# Fitting an antibody around a helix end in a DUF3887 protein

A serine sits at the end of one helix, just before a glycine turns the chain into the next. It is the landmark of our site on the target, a DUF3887 domain-containing protein from Verrucomicrobiota. The binder is an antibody Fv.

Target sequence: MKTPFALLLLGSLLAFTPATTFAQTKQPVPELINQGLNAYAQSGLNTALQIWLQNSLLDRGTLLRGELAALKQADATYGLFESGEVMHVAIITPRVTRVYLVLYYERAPLWAWFDLYKTRSGHQVISDVFFSPKVQVILPADVSGL

Starting design: VH: EVQLVESGGGLVQPGGSLRLSCAASGFIFSYSFLSWVRQAPGKGLEWVSVISLDGSTDYADSVKGRFTISRHNSKNTLYLQMNSLRAEDTAVYYCARTHNDSLVWGQGTTVTVSS VL: DIVMTQSPSFLSASVGDRVTITCRASQGIDDDLAWYQQKPGKAPKLLIYAASRLESGVPSRFSGSGSGTEFTLTISSLQPEDFATYYCQQSYGLPPYTFGQGTKLEIK

In silico complex, binder last:
């Protein structure tokens, strides 16, 4: 006899929460993230991108036009960049870490996640990025507390 | 107030060595990209070298293997070690910081390579 | 290397004139372009960053425009202190960050 699927679905939904999938851990902020944030504040966006994209397949040319569009828009229209804050560091796999951050500008925030990949040599590189003016696009509801 | 003050220029013979210094103040030096740019007498500006906040460096082809950029963050000082100097290295050398992805310049120091 | 080509190399003008200096990049550089002013015996001074943004303390008669490969510096009403050499520089991607050859603006 099949168990009522509604009860299994409720159990599966409770067992599958984004916070459970994204193990909340007290991880140090990767140095690469902070170096780019500090470079942004002192030297500018392109300087920060040089830091963040070093040794990355996300080279500035091919991927910059699409994936960084919201970042370029914010830099142009949100006033001066002030600082960034890491909100959460999630271990996705033993070799992939997702870092959630907010960029504070004079007039508005910009929300982001960065994926860091640990290569066989032990270096972390940024393998993917995403930026949005909408917090709900970036953070899972249970991580954002919304 | 941002200040960049270069020193260590002078007259040197071909094949000689010279070390330039740039004393910096008025910004967070350890978070900044720093550059050397030169200008030969009566000529335009030529980018020479850059050092990032993590110590990564890059050089113009004309100086690769002869010049070394370095920084000392606790002293707020940028350096350029120039070896195997040639007559074509004669120039005013400017220290610069990157701000808004552009350069803010020091006053320059003169290097003359002559017999 | 990205080659930056300025035109004209020399420009003769009178006080009160509107002058335009152009800079061409050998490939697209988005808006990653700066304009500098240099007077004889002095260090270069930043005028315009990100192709069109006026640096703090620079008079509003200076303006920049363009993106991609074509860029323009305009002085709307030339003043005596504006006679100088002007350089563009690209900061696109990785080094080298090359300069234009310069435009010397002289008094007529």
């Amino acid at each position: 006899m099949k168990t009522p699927f509604a009860l299994l679905l409720l159990g599966s939904l409770l067992a599958f929460t984004p916070a459970t999938t994204f193990a909340q851990t007290k991880q140090p902020v990767p140095e690469l993230i902070n170096q780019g944030l500090n470079a942004y504040a002192q030297s500018g966006l392109n300087t920060a991108l040089q830091i963040w994209l070093q040794n990355s397949l996300l080279d500035r040319g091919t991927l910059l036009r699409g994936e960084l569009a919201a970042l370029k828009q914010a830099d142009a229209t949100y006033g001066l960049f002030e600082s960034g804050e890491v909100m959460h560091v999630a271990i996705i796999t033993p070799r992939v870490t997702r870092v959630y951050l907010v960029l504070y500008y004079e007039r508005a925030p910009l929300w982001a996640w960065f994926d860091l990949y640990k290569t066989r040599s032990g270096h972390q590189v940024i393998s993917d990025v995403f930026f949005s003016p909408k917090v709900q696009v970036i953070l899972p509801a249970d991580v954002s507390g919304l | 107030e941002v200040q960049l003050v270069e020193s260590g220029g002078g007259l040197v013979q071909p094949g000689g060595s010279l070390r330039l210094s740039c004393a910096a103040s008025g910004f967070i030096f350890s978070y900044s990209f720093l550059s050397w740019v030169r200008q030969a007498p009566g000529k335009g500006l030529e980018w020479v070298s850059v050092i990032s906040l993590d110590g990564s460096t890059d050089y113009a082809d004309s100086v690769k293997g002869r010049f070394t950029i370095s920084r000392h963050n606790s002293k707020n000082t940028l350096y350029l070690q120039m070896n195997s100097l040639r007559a074509e290295d004669t120039a005013v050398y400017y220290c610069a910081r990157t701000h808004n992805d552009s350069l803010v310049w020091g006053q320059g120091t003169t290097v003359t390579v002559s017999s | 290397d990205i080659v930056m080509t300025q035109s004209p190399s020399f420009l003769s003008a009178s006080v009160g004139d509107r002058v335009t200096i152009t800079c061409r990049a050998s490939q697209g550089i988005d808006d990653d372009l700066a304009w500098y002013q240099q007077k004889p015996g002095k260090a270069p001074k930043l005028l315009i960053y990100a192709a069109s943004r006026l640096e703090s303390g620079v008079p509003s008669r200076f303006s920049g425009s363009g993106s991609g490969t074509e860029f323009t510096l305009t002085i709307s009403s030339l003043q005596p202190e504006d006679f100088a050499t002007y350089y563009c520089q690209q900061s696109y991607g990785l080094p080298p960050y090359t300069f234009g050859q310069g435009t010397k603006l002289e008094i007529k």

That serine is Ser43. Binder residues carry HC or LC for heavy or light chain, and unprefixed residues belong to the target. Numbering runs sequentially along each chain.

CDR-H3 hydrogen-bonds to the turn around Ser43, while CDR-H1 and CDR-H2 rest against the flanking helices. The light chain reaches Asn46, Gln50, Arg60 and Lys72.

All structures and outcomes here come from prediction rather than measurement. Each design is built on, and compared with, the best so far, called the parent sequence.

## The Ser43 turn and the light-chain loops

The first design is HC Thr98Asn + LC Arg53Trp. HC Thr98 lies against Ser43 and hydrogen-bonds to it through its own backbone, while LC Arg53 only grazes Asp75 and Ala76. Relative to the parent sequence, predicted binding deteriorates sharply. The variant cannot be placed reliably on the target, so contacts cannot tell us which mutation is responsible.

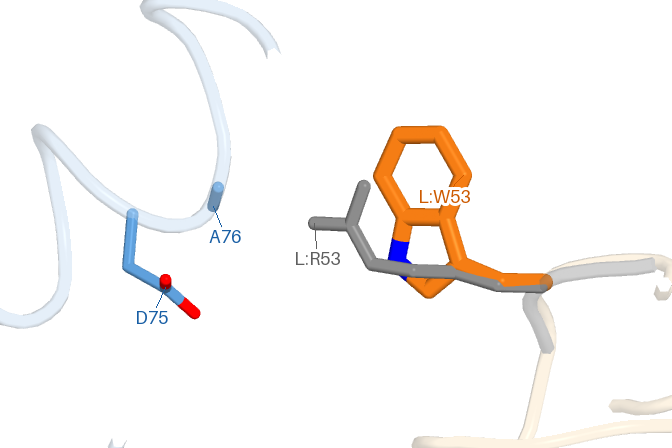
LC Arg53Trp beside Asp75 and Ala76, with the old side chain gray, the new one orange and target residues blue. Each close-up shows one of several predicted models, with close polar atoms joined by dashes; the description keeps to bonds found in a majority of the models.

LC Leu94Val + LC Pro95Ser alters CDR-L3, where the leucine leans on Gln50 and the proline just brushes it. The pair produces tighter predicted binding and joins the parent sequence. The valine touches Asn46 and Thr47 as well as Gln50, although LC Tyr97 loses its hydrogen bond to Gln50. A shorter side chain on a more flexible loop may settle better against the helix, but neither mutation can be credited alone.

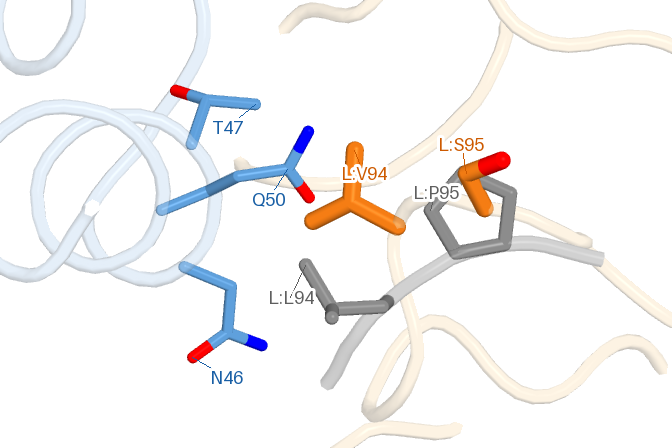
LC Leu94Val + LC Pro95Ser with Asn46, Thr47 and Gln50.

Next comes HC Ser32Asn + HC Thr98Lys + LC Asp32Tyr. HC Ser32 skims Gln42 and Ser43, HC Thr98 holds Ser43, and LC Asp32 makes a hydrogen bond to Asn46 and a salt bridge to Lys72. The result is a predicted loss of affinity, and the mutations are dropped.

The new asparagine stays peripheral, while the lysine keeps the backbone bond to Ser43 and adds a hydrogen bond to Thr47. The tyrosine rests on Asn46 without the aspartate's polar interactions, a sacrifice that may outweigh the gains.

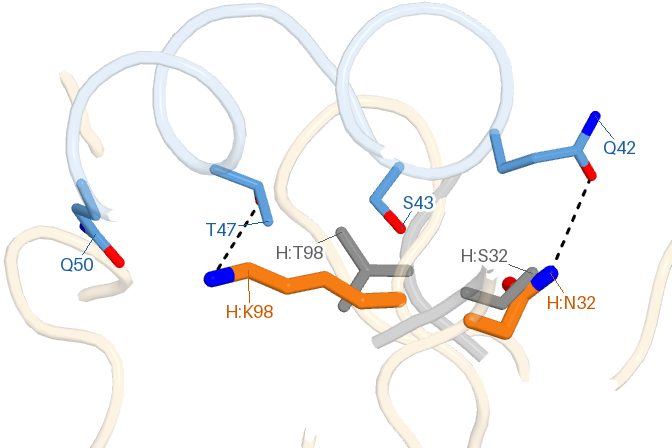
HC Ser32Asn + HC Thr98Lys with Gln42, Ser43, Thr47 and Gln50.

LC Ser91Leu replaces a serine whose backbone hydrogen-bonds to Asn46. The prediction classes it as strongly affinity-reducing. The leucine loses that bond and hardly reaches Gln50. Its neighbors gain hydrogen bonds to Gln50, but LC Tyr92 lets go of Arg60 and LC Val94 of Asn46, suggesting that the extra bulk shifts the loop.

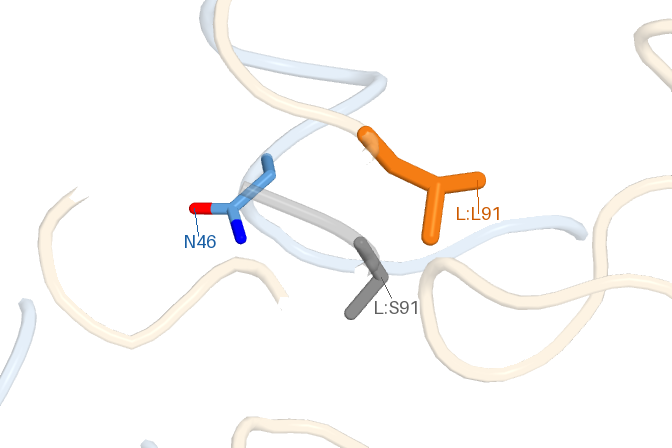
LC Ser91Leu near Asn46.

In HC Arg97Phe + LC Tyr92Val, the original arginine hydrogen-bonds to the backbone of Gln42, and the tyrosine's backbone bonds to Arg60. Against the parent sequence, modelled binding is weaker. Both bonds disappear, leaving only glancing contacts. Phenylalanine has no side-chain donor to offer a backbone carbonyl, which may account for part of the decline.

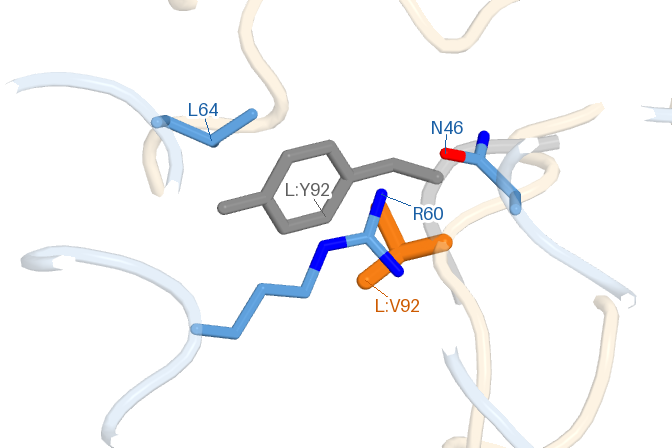
LC Tyr92Val with Asn46, Arg60 and Leu64.

## The Ile51 patch and the Gln42 edge

HC Ser52Glu changes a CDR-H2 serine in faint contact with Ile51. Predicted binding falls far below that of the parent sequence. The glutamate finds a hydrogen bond to Gln50, but HC Ile28 loses its backbone bond to Gln42. Accommodating a longer, charged side chain may disturb how the neighboring loop sits.

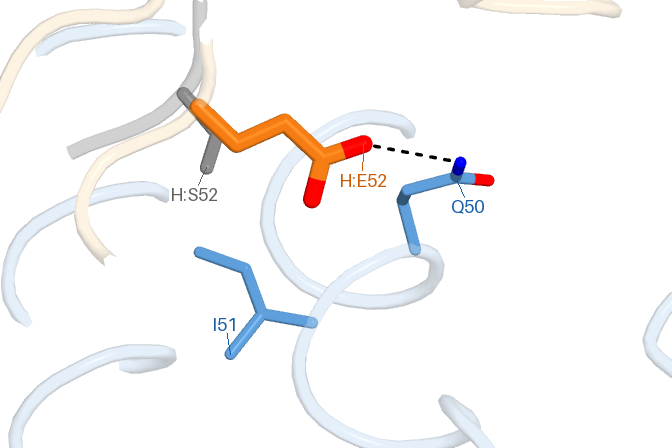
HC Ser52Glu beside Gln50 and Ile51.

HC Phe33Asn replaces a ring that lies across Thr47 and Ile51, at a position whose backbone bonds to Ser43. It produces much looser computed binding. The asparagine keeps the backbone bond and adds hydrogen bonds to Thr47 and Gln50, but the ring's packing is gone. Polar groups can already bond to water, so the new bonds probably repay little of the lost hydrophobic burial.

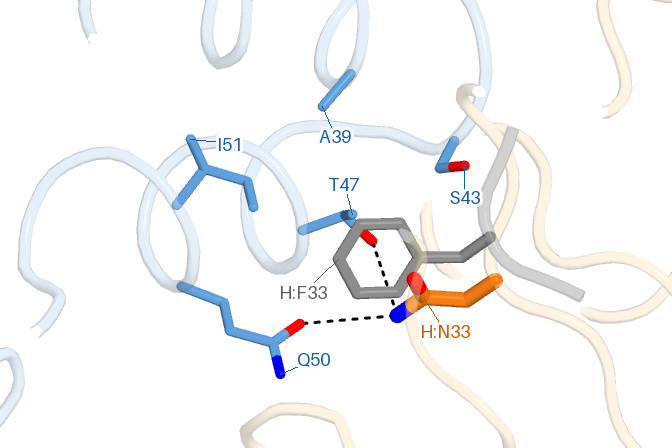
HC Phe33Asn among Ala39, Ser43, Thr47, Gln50 and Ile51.

HC Phe33Ile + HC Arg97Tyr + LC Arg53Gln changes the same ring and the arginines that bond to the backbones of Gln42 and Ala76, respectively. A large loss of affinity is predicted, and no dependable bound structure emerges. Poorer coverage of Ile51 and lost arginine bonds are both plausible causes.

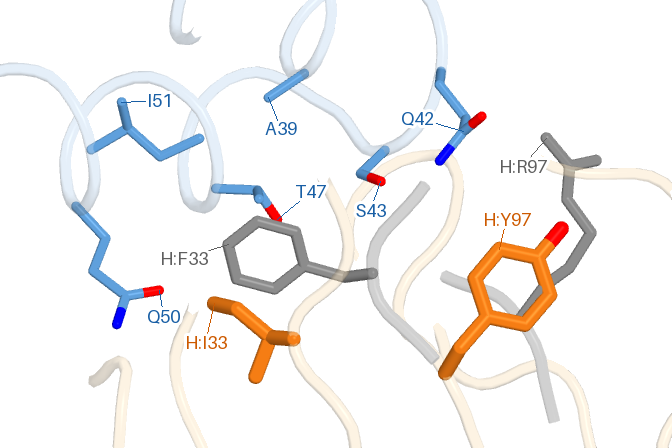
HC Phe33Ile + HC Arg97Tyr with Ala39, Gln42, Ser43, Thr47, Gln50 and Ile51.

HC Ser32Arg + HC Arg97Leu swaps the serine at the fringe of Gln42 and Ser43, along with the arginine bonded to Gln42. This pair is computed to be severely affinity-reducing, and its placement is uncertain. Leucine cannot replace the arginine's hydrogen bond, and an arginine in place of serine may crowd CDR-H1.

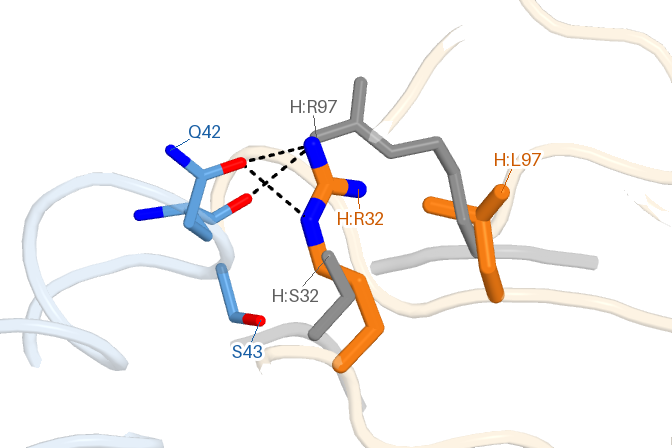
HC Ser32Arg + HC Arg97Leu near Gln42 and Ser43.

HC Leu53Asp exchanges a leucine nestled against Gln35 and Ile51. Compared with the parent sequence, expected binding is far weaker. The complex is too uncertain to read contacts from, but a carboxylate beside Ile51 would likely have to shed water without gaining a charged partner.

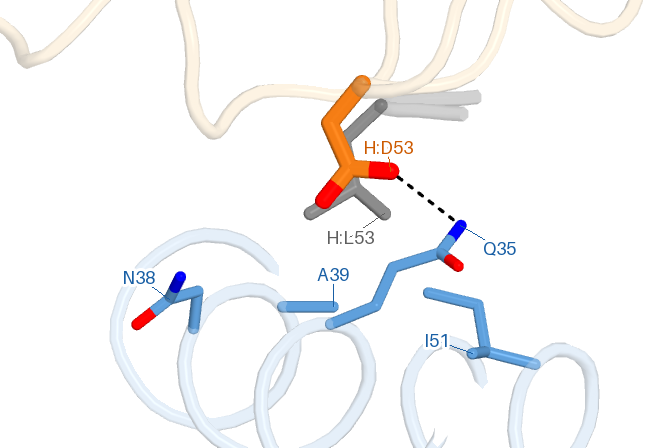
HC Leu53Asp with Gln35, Asn38, Ala39 and Ile51.

HC Phe27Arg + HC Asp54Glu + HC Thr98Ser spans the heavy-chain CDRs. The phenylalanine grazes Gln42, the aspartate hydrogen-bonds to Gln54, and the threonine holds Ser43. Predicted binding deteriorates greatly, with no trustworthy arrangement to explain why. HC Phe27Arg is the most drastic change chemically, but its effect is not isolated.

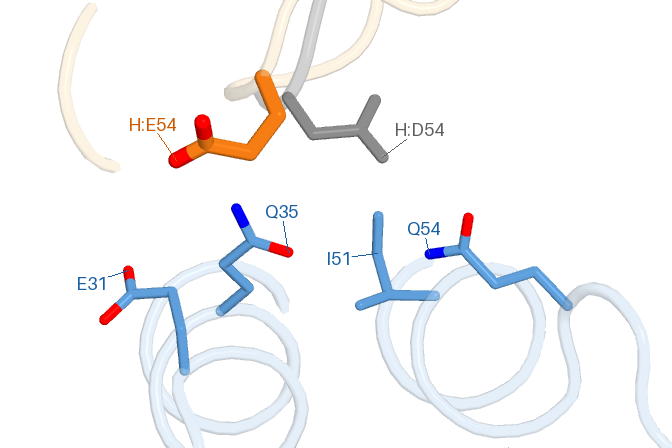
HC Asp54Glu with Glu31, Gln35, Ile51 and Gln54.

In HC Ile28Lys + HC Leu53Tyr + LC Ser95Pro, the outgoing isoleucine meets Gln42 through packing and a backbone bond. The leucine covers Gln35 and Ile51, and the serine brushes Gln50. Together the mutations produce much looser predicted binding, and the binder's position is unresolved. Tyrosine may be too large for the leucine's niche, though either other mutation could contribute.

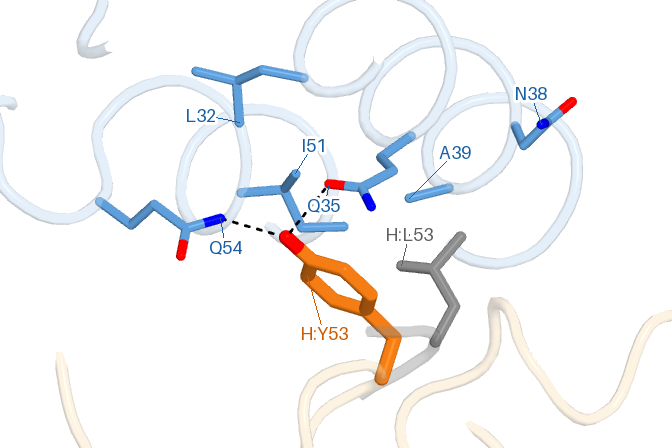
HC Leu53Tyr among Leu32, Gln35, Asn38, Ala39, Ile51 and Gln54.

## CDR-H3 and its neighbors along the turn

The parent sequence still carries only LC Leu94Val + LC Pro95Ser. HC His99Lys changes a residue that lightly touches Gln42 and Ser43. The variant shows a predicted affinity gain and is carried forward. The lysine is just as peripheral, while LC Arg53 gains a hydrogen bond to the Asp75 backbone and packing against Ala76. Local contacts do not explain the improvement, which may be indirect.

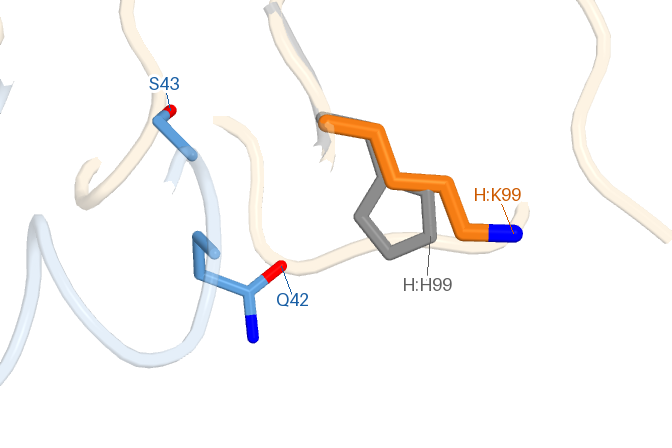
HC His99Lys beside Gln42 and Ser43.

Next is HC Ser32Gly + HC Leu53Ser + HC Asn100Arg. The original serine skims Gln42 and Ser43, the leucine now contacts Gln35, Ala39 and Ile51, and the asparagine bonds backbone to backbone with Ser43. The prediction classes the combination as affinity-reducing, and it is set aside.

The glycine makes only light contacts and the arginine preserves the backbone bond, but HC Ser53 retains only Ile51. Thinner packing there is a plausible contributor, as is added flexibility from glycine.

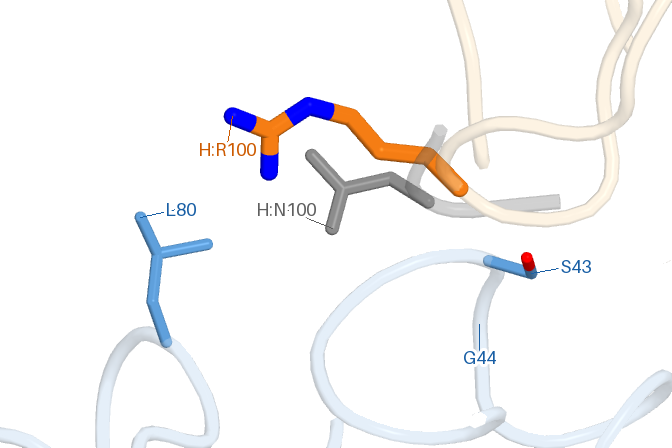
HC Asn100Arg with Ser43, Gly44 and Leu80.

HC Thr98Tyr alone replaces the threonine that rests on Ser43 and bonds to it through the backbone. Modelled binding is about equivalent, so the parent sequence stays. Tyrosine keeps both interactions, suggesting that this position has room for a larger side chain as long as the backbone stays put.

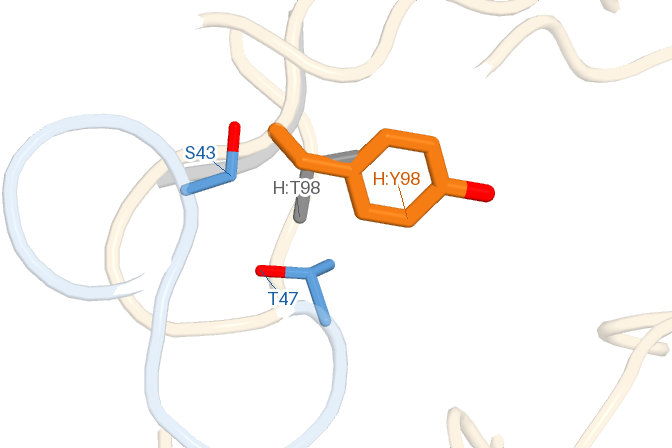
HC Thr98Tyr near Ser43 and Thr47.

HC Tyr31Asn + HC Asp54Asn + HC Asp101Asn puts an amide in each heavy-chain CDR. HC Tyr31 lies against Asn38 and Gln42, and HC Asp54 now only grazes Gln35, Ile51 and Gln54. HC Asp101 bonds backbone to backbone with Ser43, touches Gly44 and Asn46, and hydrogen-bonds to the backbones of Leu45, Asn46 and Thr47. Relative to the parent sequence, predicted binding improves, and all three mutations are kept.

HC Asn31 preserves the tyrosine's contacts, HC Asn54 hydrogen-bonds to Gln54, and HC Asn101 retains everything but the Thr47 bond. HC Phe33 also gains contact with Gln50. Neutral amides may be cheaper to bury than carboxylates against this uncharged surface, though the individual contributions are unknown.

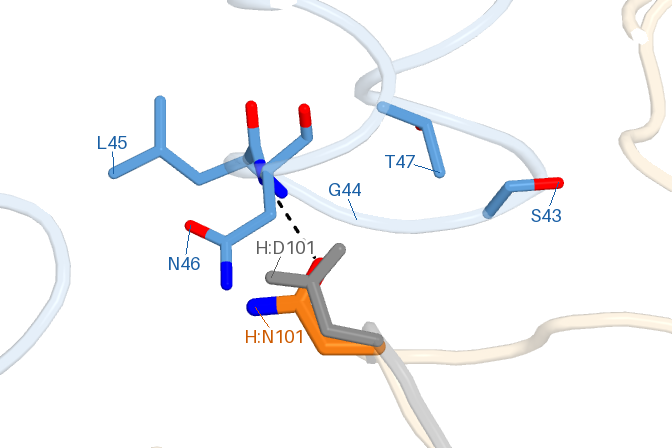
HC Asp101Asn with Ser43, Gly44, Leu45, Asn46 and Thr47.

## The whole interface

The best design overall is HC Tyr31Asn + HC Asp54Asn + HC His99Lys + HC Asp101Asn + LC Leu94Val + LC Pro95Ser. It is predicted to bind far better than the starting design, with a confidently modelled interface.

Final sequence: VH: EVQLVESGGGLVQPGGSLRLSCAASGFIFSNSFLSWVRQAPGKGLEWVSVISLNGSTDYADSVKGRFTISRHNSKNTLYLQMNSLRAEDTAVYYCARTKNNSLVWGQGTTVTVSS VL: DIVMTQSPSFLSASVGDRVTITCRASQGIDDDLAWYQQKPGKAPKLLIYAASRLESGVPSRFSGSGSGTEFTLTISSLQPEDFATYYCQQSYGVSPYTFGQGTKLEIK

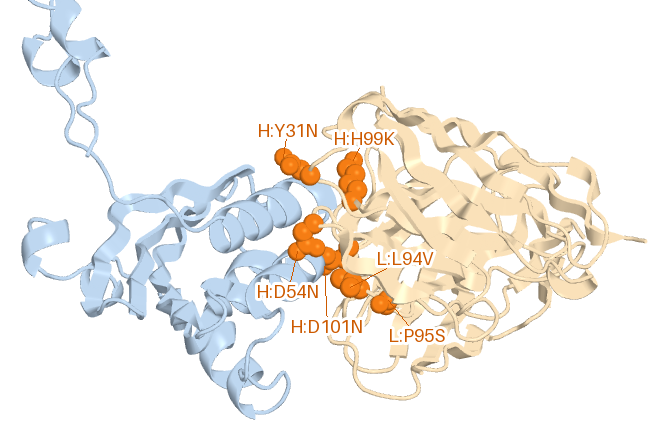
The final complex, with the target pale blue, the binder pale orange and side chains that differ from the start as orange spheres.

At the Ser43 turn, the predictions favor backbone hydrogen bonds from HC Phe33, HC Thr98, HC Asn100 and HC Asn101, with a compact polar side chain at HC 101 facing the start of the next helix. HC 98 also tolerates tyrosine, and HC 99 prefers lysine to histidine. HC Ile28 and HC Arg97 hold Gln42. Every design replacing that arginine fares worse, though each carries other mutations.

Around Ile51, they favor hydrophobic cover from an aromatic ring at HC 33 and leucine at HC 53. Asparagines at HC 31, 54 and 101 are favored as a set, as are valine and serine at LC 94 and 95. The best design also keeps LC Asp30 paired with Lys72 and LC Asp32 bonded to Asn46.

The predictions argue against leucine at LC 91 and glutamate at HC 52, where small serines do much better. They also argue against putting a charge at HC 53 or trading the ring at HC 33 for a small polar side chain, even one that adds hydrogen bonds.